The target was cellobiose phosphorylase from Legionellaceae.

Target sequence: MIALKTIVLCADDFGLNAGVSQGILKLVRMNRLSAVSCMVNMPDFLVHAPELRALKKQVQIGLHFNLTEGTFLSIPGKPCFSLNELLIKTHLASIKLAFIAQEFKQQLEQFVQVIGRFPDFIDGHQHVHQFPRIRQVILDLYEQQLRQHGTSIRATYPTISTQQYTRKAKILALTGGKALRAQLNKASIPHNDYFSGIYDFAPKTNYRFLFRSWLSSLAQCALIMCHPGEASSEPDVIAPTRLIELHYFLSDEFVTDCREYGVQLAGTSDSNVL

Starting binder sequence: FDGFSLFDFEDLTEEDFERFLQMLRENPFSLEQAMRYFQQFFRLIENGGEADLDGESNEDWLRRFFA

Predicted starting complex, target first:
Amino acid sequence: MIALKTIVLCADDFGLNAGVSQGILKLVRMNRLSAVSCMVNMPDFLVHAPELRALKKQVQIGLHFNLTEGTFLSIPGKPCFSLNELLIKTHLASIKLAFIAQEFKQQLEQFVQVIGRFPDFIDGHQHVHQFPRIRQVILDLYEQQLRQHGTSIRATYPTISTQQYTRKAKILALTGGKALRAQLNKASIPHNDYFSGIYDFAPKTNYRFLFRSWLSSLAQCALIMCHPGEASSEPDVIAPTRLIELHYFLSDEFVTDCREYGVQLAGTSDSNVL
Amino acid sequence: FDGFSLFDFEDLTEEDFERFLQMLRENPFSLEQAMRYFQQFFRLIENGGEADLDGESNEDWLRRFFA
């Protein structure tokens, strides 16, 4: 008897644009996802969130804390940071912690207002939740506002042991992933034991082959991020790979691959541990 | 910037990363220079891994990398 392994398959970037939101909703309706992470400051979130809210018994729904796309909720109309700027401010310069705290509170308030419950988990668009300074703000606010709800926080460290993209995984660990994991353990905050979904996001990459390597390599359970979405006319550096991921998760091959490796999707159970 | 020669990018440690950040802080670089060197550090770690896409800006590369 092969021991059954479990993945939490989380689709990121809900709300970014209509194509991404619609692609994710399609997968939720087909029970092809464990979790959805929402960008609540993006205009399309309000458009498609009511349909996601109606599906909240089928999937975990989290806050994808966003500082690098669109505009801030705390300062209407002000563009978010470029990623380059944010990396510098968090690692080399100073960033106003009070501003980050207010923005997080505003995104959390928007999430609760629209989804109708506190997030099942927190993560960050482009992993900003783990960056120095931002990480500290989030952990402080967690103690004040989230612990009583059992909210988990995504850890990007350690990753599933594969021979692919190990250097990229190392950069994620160095830019706050390892430090966040240690602080989550110290604070007894629920989080996933292992992480994957890391690749080059190049359209020529064989995504099915890569996903099968993750299924074969996980020991017991892991959180795997994914980025599926339908076509959109809006700029999106990973738009071609979103289509490839969407088609794979909609396919019979995805179901067959999970069965072949003895892997099941974590359901929408009351567990907040990813 | 010759500071990159101080590191073995095949076997980089957390201490090495902190040394790199300190070198950037101690030098009178403009913000633009610091951004460029920070990004070069990531590219050197990835050397032999992720290919650049044609016409891709530095910001777009970072966004794809941290997707």
């Amino acid at each position: 008897m092969i021991a059954l392994k479990t993945i939490v398959l989380c689709a990121d970037d809900f709300g970014l644009n209509a194509g991404v939101s619609q692609g994710i909703l399609k997968l939720v309706r087909m029970n092809r996802l464990s979790a959805v992470s929402c960008m609540v400051n993006m205009p399309d979130f309000l458009v498609h969130a009511p349909e996601l809210r109606a599906l909240k018994k089928q999937v975990q729904i989290g806050l994808h804390f966003n500082l690098t796309e669109g505009t801030f909720l705390s300062i209407p109309g002000k563009p978010c940071f470029s990623l380059n700027e944010l990396l510098i401010k968090t690692h080399l310069a100073s960033i106003k912690l009070a501003f980050i705290a207010q923005e997080f509170k505003q995104q959390l308030e928007q999430f609760v207002q629209v989804i109708g419950r506190f997030p099942d988990f927190i993560d960050g668009h482009q992993h900003v939740h783990q960056f120095p300074r931002i990480r500290q703000v989030i952990l402080d606010l967690y103690e004040q506002q989230l612990r009583q709800h059992g909210t988990s926080i995504r850890a990007t460290y350690p990753t599933i042991s594969t021979q692919q993209y190990t250097r990229k995984a190392k950069i994620l660990a160095l830019t706050g992933g390892k430090a966040l994991r240690a602080q989550l353990n110290k604070a007894s905050i629920p989080h996933n034991d292992y992480f994957s979904g890391i690749y080059d996001f190049a359209p020529k990459t064989n995504y099915r082959f890569l996903f099968r390597s993750w299924l074969s390599s996980l020991a017991q359970c892991a959180l795997i991020m994914c980025h599926p979405g339908e076509a959109s006319s809006e700029p999106d550096v990973i738009a071609p790979t979103r289509l490839i991921e969407l088609h794979y998760f909609l396919s019979d091959e995805f179901v067959t691959d999970c069965r072949e490796y003895g892997v099941q999707l974590a359901g929408t159970s009351d567990s907040n541990v990813l | 910037f010759d500071g990159f020669s101080l590191f073995d990018f095949e076997d980089l440690t957390e201490e090495d990363f902190e040394r790199f950040l300190q070198m950037l802080r101690e030098n009178p670089f403009s913000l633009e220079q610091a951004m460029r060197y920070f990004q070069q550090f990531f590219r050197l770690i990835e050397n032999g891994g992720e290919a650049d896409l044609d016409g891709e800006s530095n910001e777009d590369w970072l966004r794809r990398f941290f997707a």

All structures and binding effects described here were computed, and none was measured.

## Candidate 1: Leu24 to Gln

Assessed Leu24 to Gln in the binder's second helix; the candidate was predicted to underperform the starting design. Leucine had rested against the target's Leu92, and glutamine did the same. Since the contact survived, the cost probably came from placing a polar amide against a hydrocarbon side chain. Leu24 stayed.

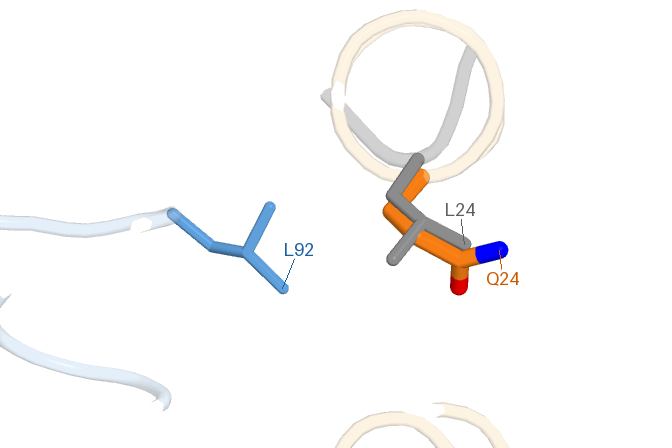
Binder Leu24 (gray) to Gln (orange), shown with the target's Leu92 (blue). Only one of the repeated predictions is pictured each time, with dashes for its possible hydrogen bonds; the description keeps to bonds found in a majority of the models.

## Candidate 2: Arg63 to Lys

Adding Arg63 to Lys, in the binder's fourth helix, was expected to make binding about the same. Arginine had formed a salt bridge with the target's Glu69, hydrogen-bonded to the backbone of Thr68, and lain against Leu83 and Gln126, with its own backbone bonding to the latter. Lysine kept only the salt bridge, which suggested that the other contacts added little net benefit. The mutation was not kept.

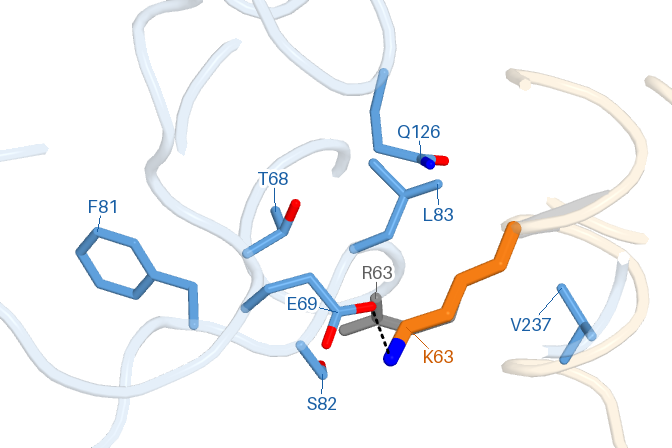
Binder Arg63 to Lys, with target residues including Thr68, Glu69, Leu83 and Gln126.

## Candidate 3: Ala34 to Asp

Relative to the starting design, Ala34 to Asp in the third helix gave a roughly equivalent binder in the prediction. Alanine had only grazed the target's Ile88 and Leu92, whereas aspartate settled against both. Any gain from the closer fit may have been offset by holding a carboxylate beside nonpolar side chains. Alanine remained.

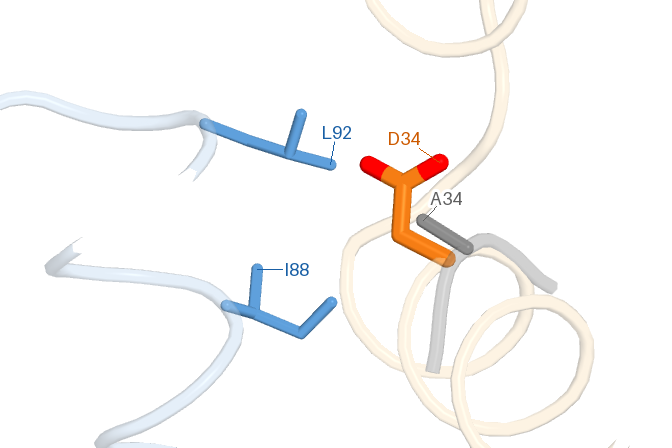
Binder Ala34 to Asp, beside the target's Ile88 and Leu92.

## Candidate 4: Met35 to Gln

What Met35 to Gln did, basically, was leave predicted binding as it was. From the binder's third helix, methionine had touched the target's Asn84, Glu85 and Ile88. Glutamine retained Asn84 and Ile88 but lost Glu85. This patch is partly polar, which may explain why an amide of similar length could stand in for methionine. The mutation was set aside.

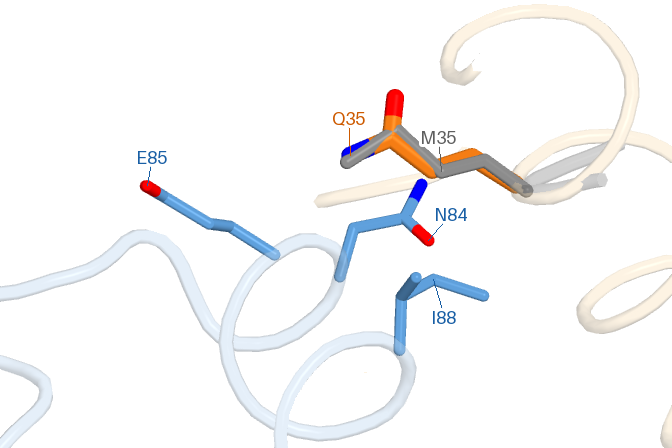
Binder Met35 to Gln, with the target's Asn84, Glu85 and Ile88.

## Candidate 5: Arg63 to Thr

Carrying Arg63 to Thr, the binder was essentially unchanged in modelled binding from the starting design. Threonine gave up all of arginine's contacts, including the salt bridge to the target's Glu69, and met the target's Val237 instead. The binder's Glu59 also lost its contacts with the target's Ser82 and Leu83. The contacts did not explain why so much could go at no clear cost, but a positive charge here appeared dispensable. Arg63 stayed.

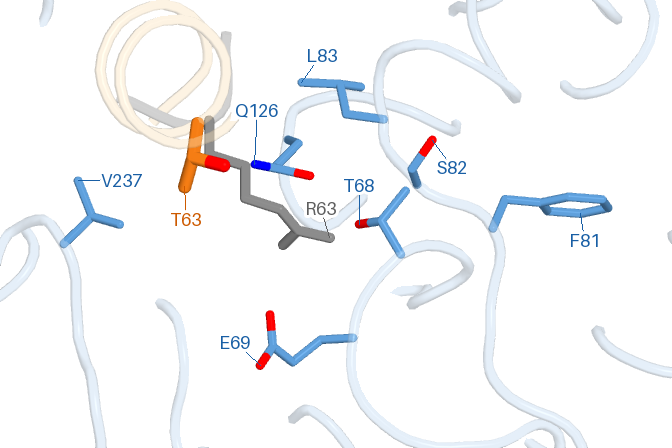
Binder Arg63 to Thr, with target residues including Glu69, Ser82, Leu83 and Val237.

## Candidate 6: Leu12 to Val

Assessed Leu12 to Val in the loop before the second helix; the binder was predicted to outperform the starting design. Both residues hydrogen-bonded to the target's Lys170 through their backbone. Elsewhere, the binder's Arg64 traded a hydrogen bond to the target backbone at Asp200 for bonds at Phe201 and Val237, and the binder's Glu14 lost its close packing with the target's Lys178.

Valine branches near the backbone and may have steadied the loop, although the local contact offered no explanation. This candidate became the best design so far.

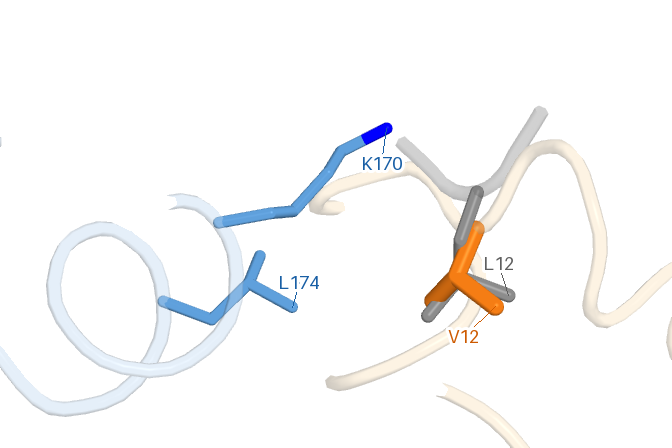
Binder Leu12 to Val, with the target's Lys170 and Leu174.

## Candidate 7: Ile45 to Val

Adding Ile45 to Val, in the binder's third helix, was expected to make no real difference to binding. Both side chains leaned on the target's Ile171. Valine is one carbon smaller but still branched and nonpolar, which apparently sufficed. The best design so far kept Ile45.

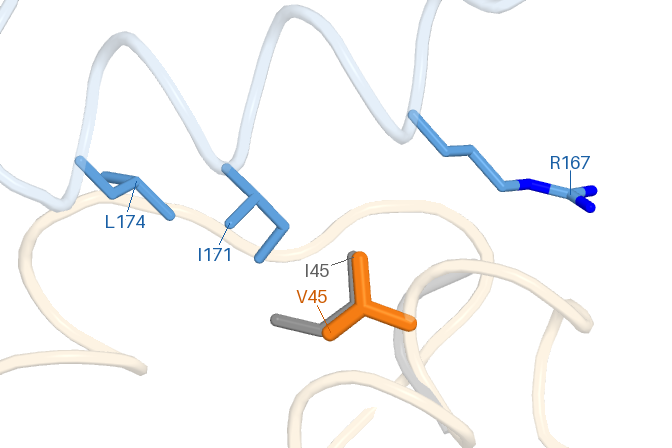
Binder Ile45 to Val, with the target's Arg167, Ile171 and Leu174.

## Candidate 8: Phe17 to Arg

Relative to the best design so far, Phe17 to Arg in the second helix was predicted to make a far poorer binder. The aromatic ring had lain against the target's His91 and Leu174, while arginine found no lasting partner. The binder also lost the hydrogen bonds from Val12 to target Lys170 and from Arg25 to the backbone of target His91, along with the salt bridge from Glu14 to target Lys178. Its Arg64 regained the bond to the backbone of target Asp200.

These wider losses suggested that the ring anchored this whole side of the binder, a role that a flexible, charged side chain could not fill. Phe17 was retained.

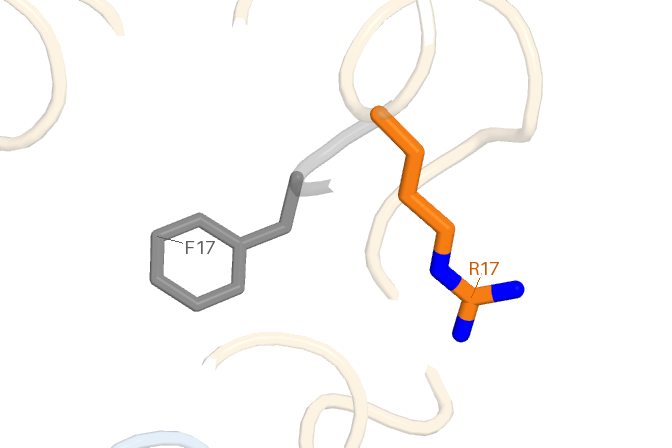
Binder Phe17 to Arg, with the old binder laid onto the new pose and no target residue close enough to draw.

## Candidate 9: Ala34 to Arg

What Ala34 to Arg did, basically, was boost predicted binding. In the best design so far, this third-helix alanine only brushed the target's Ile88, and arginine made fuller contact with it. Aspartate had also reached Ile88 without benefit, so contact alone seemed insufficient. Arginine's longer chain may have offered a nonpolar surface while leaving its charge in water. Arg34 was carried forward with Val12.

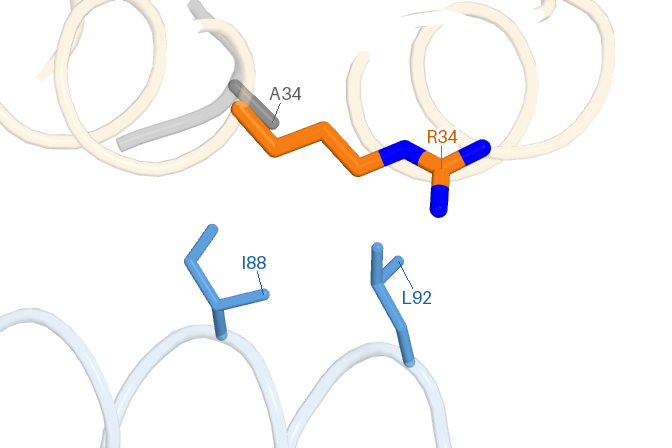
Binder Ala34 to Arg, beside the target's Ile88 and Leu92.

## Candidate 10: Leu21 to Glu

Carrying Leu21 to Glu in its second helix, the binder was impaired in computed binding compared with the best design so far. Glutamate still touched the target's His91 and Leu92, as leucine had, but the binder's Arg34 came away from the target's Ile88. Partly burying a carboxylate on this largely nonpolar patch was the likely cost, echoing the result with glutamine at position 24. Leu21 stayed.

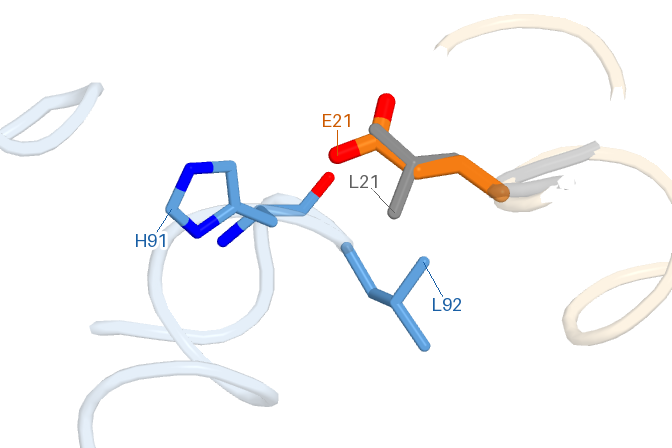
Binder Leu21 to Glu, with the target's His91 and Leu92.

## Candidate 11: Gln39 to Ala

Assessed Gln39 to Ala in the third helix; the binder was predicted to outperform the best design so far. Neither residue made more than glancing contact with the target's Asn84, and the binder's Arg25 lost its hydrogen bond to the backbone of target His91. The contacts therefore did not account for the gain, though alanine's strong preference for helices may have helped. Ala39 joined Val12 and Arg34.

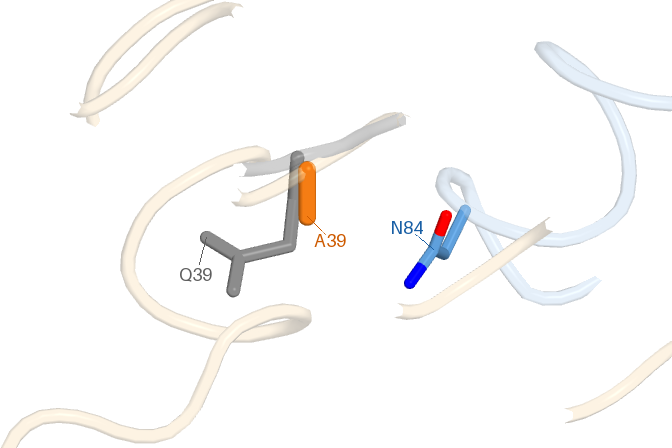
Binder Gln39 to Ala, near the target's Asn84.

## Candidate 12: Val12 to Ile

Adding Val12 to Ile to the best design so far was expected to leave binding much the same. The loop's backbone hydrogen bond to the target's Lys170 persisted. Isoleucine shares valine's branching at the beta carbon, consistent with shape near the backbone mattering more than size. Val12 remained.

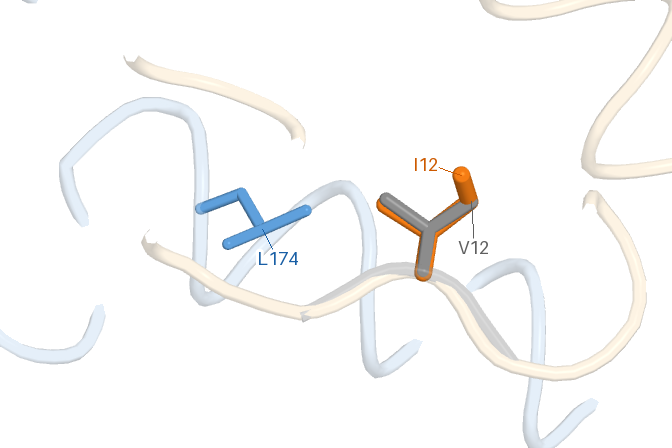
Binder Val12 to Ile, with the target's Leu174.

## Candidate 13: Val12 to Gln

Relative to the best design so far, Val12 to Gln made a poorer binder in the model. The backbone hydrogen bond to the target's Lys170 disappeared, and glutamine formed no stable contact in its place. A polar side chain without beta branching may have let the loop shift, so even a backbone bond could depend on the side chain. The mutation was dropped.

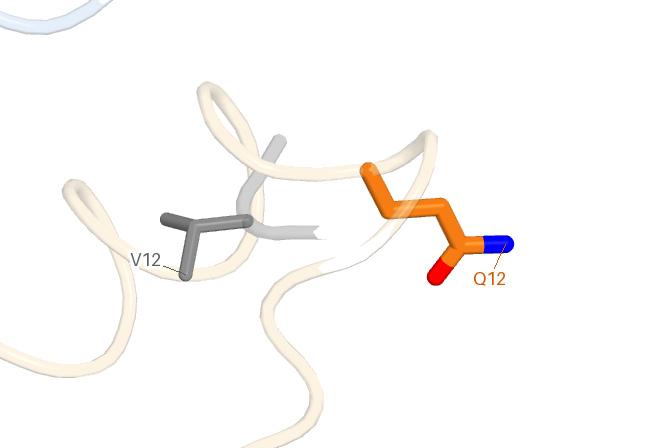
Binder Val12 to Gln, with the old binder superimposed on the new pose and no target residue near enough to show.

## Candidate 14: Gly55 to Asp

What Gly55 to Asp did, basically, was leave predicted binding level with the best design so far. Neither residue engaged the target consistently from this loop before the binder's fourth helix. The binder's Arg64 picked up contact with the target's Val237, without evident benefit. Gly55 was kept.

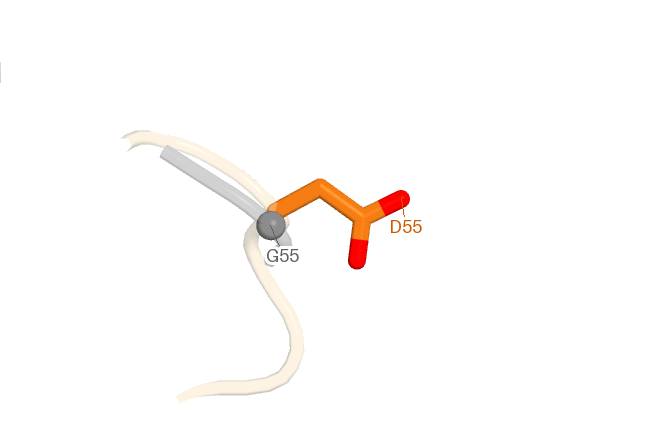
Binder Gly55 to Asp, with no target residue close enough to draw.

## The final design

The best design overall was candidate 11, which combined Leu12 to Val, Ala34 to Arg and Gln39 to Ala. It was predicted to bind far better than the starting design, and its interface was modelled with confidence.

Final binder sequence: FDGFSLFDFEDVTEEDFERFLQMLRENPFSLEQRMRYFAQFFRLIENGGEADLDGESNEDWLRRFFA

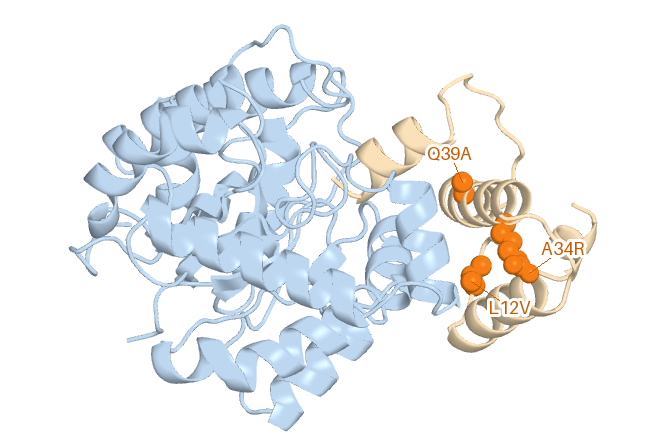
The final complex, with the target pale blue, the binder pale orange and the changed side chains Val12, Arg34 and Ala39 as orange spheres.

## What this target wants from a binder

The predictions favored nonpolar cover for two helical stretches of the target, Leu83 to Leu92 and Ile171 to Thr175. The binder's Phe17 spanned them, and Leu21 and Leu24 covered the area around target Leu92. Binder Phe38, Phe42, Leu62, Phe65 and Phe66 extended this surface, while Glu14 paired with target Lys178 and Glu59 bonded to the target backbone at Leu83 and Asn84. These additional positions were never mutated, so their importance was inferred from contacts alone.

On the binder, the favored choices were an aromatic ring at 17, leucines at 21 and 24, a beta-branched nonpolar residue at 12, arginine at 34 and alanine at 39. There was room for glutamine at 35, valine at 45, aspartate at 55, and lysine or threonine at 63. The predictions argued against glutamine at 12 or 24, glutamate at 21 and, most strongly, arginine in place of Phe17.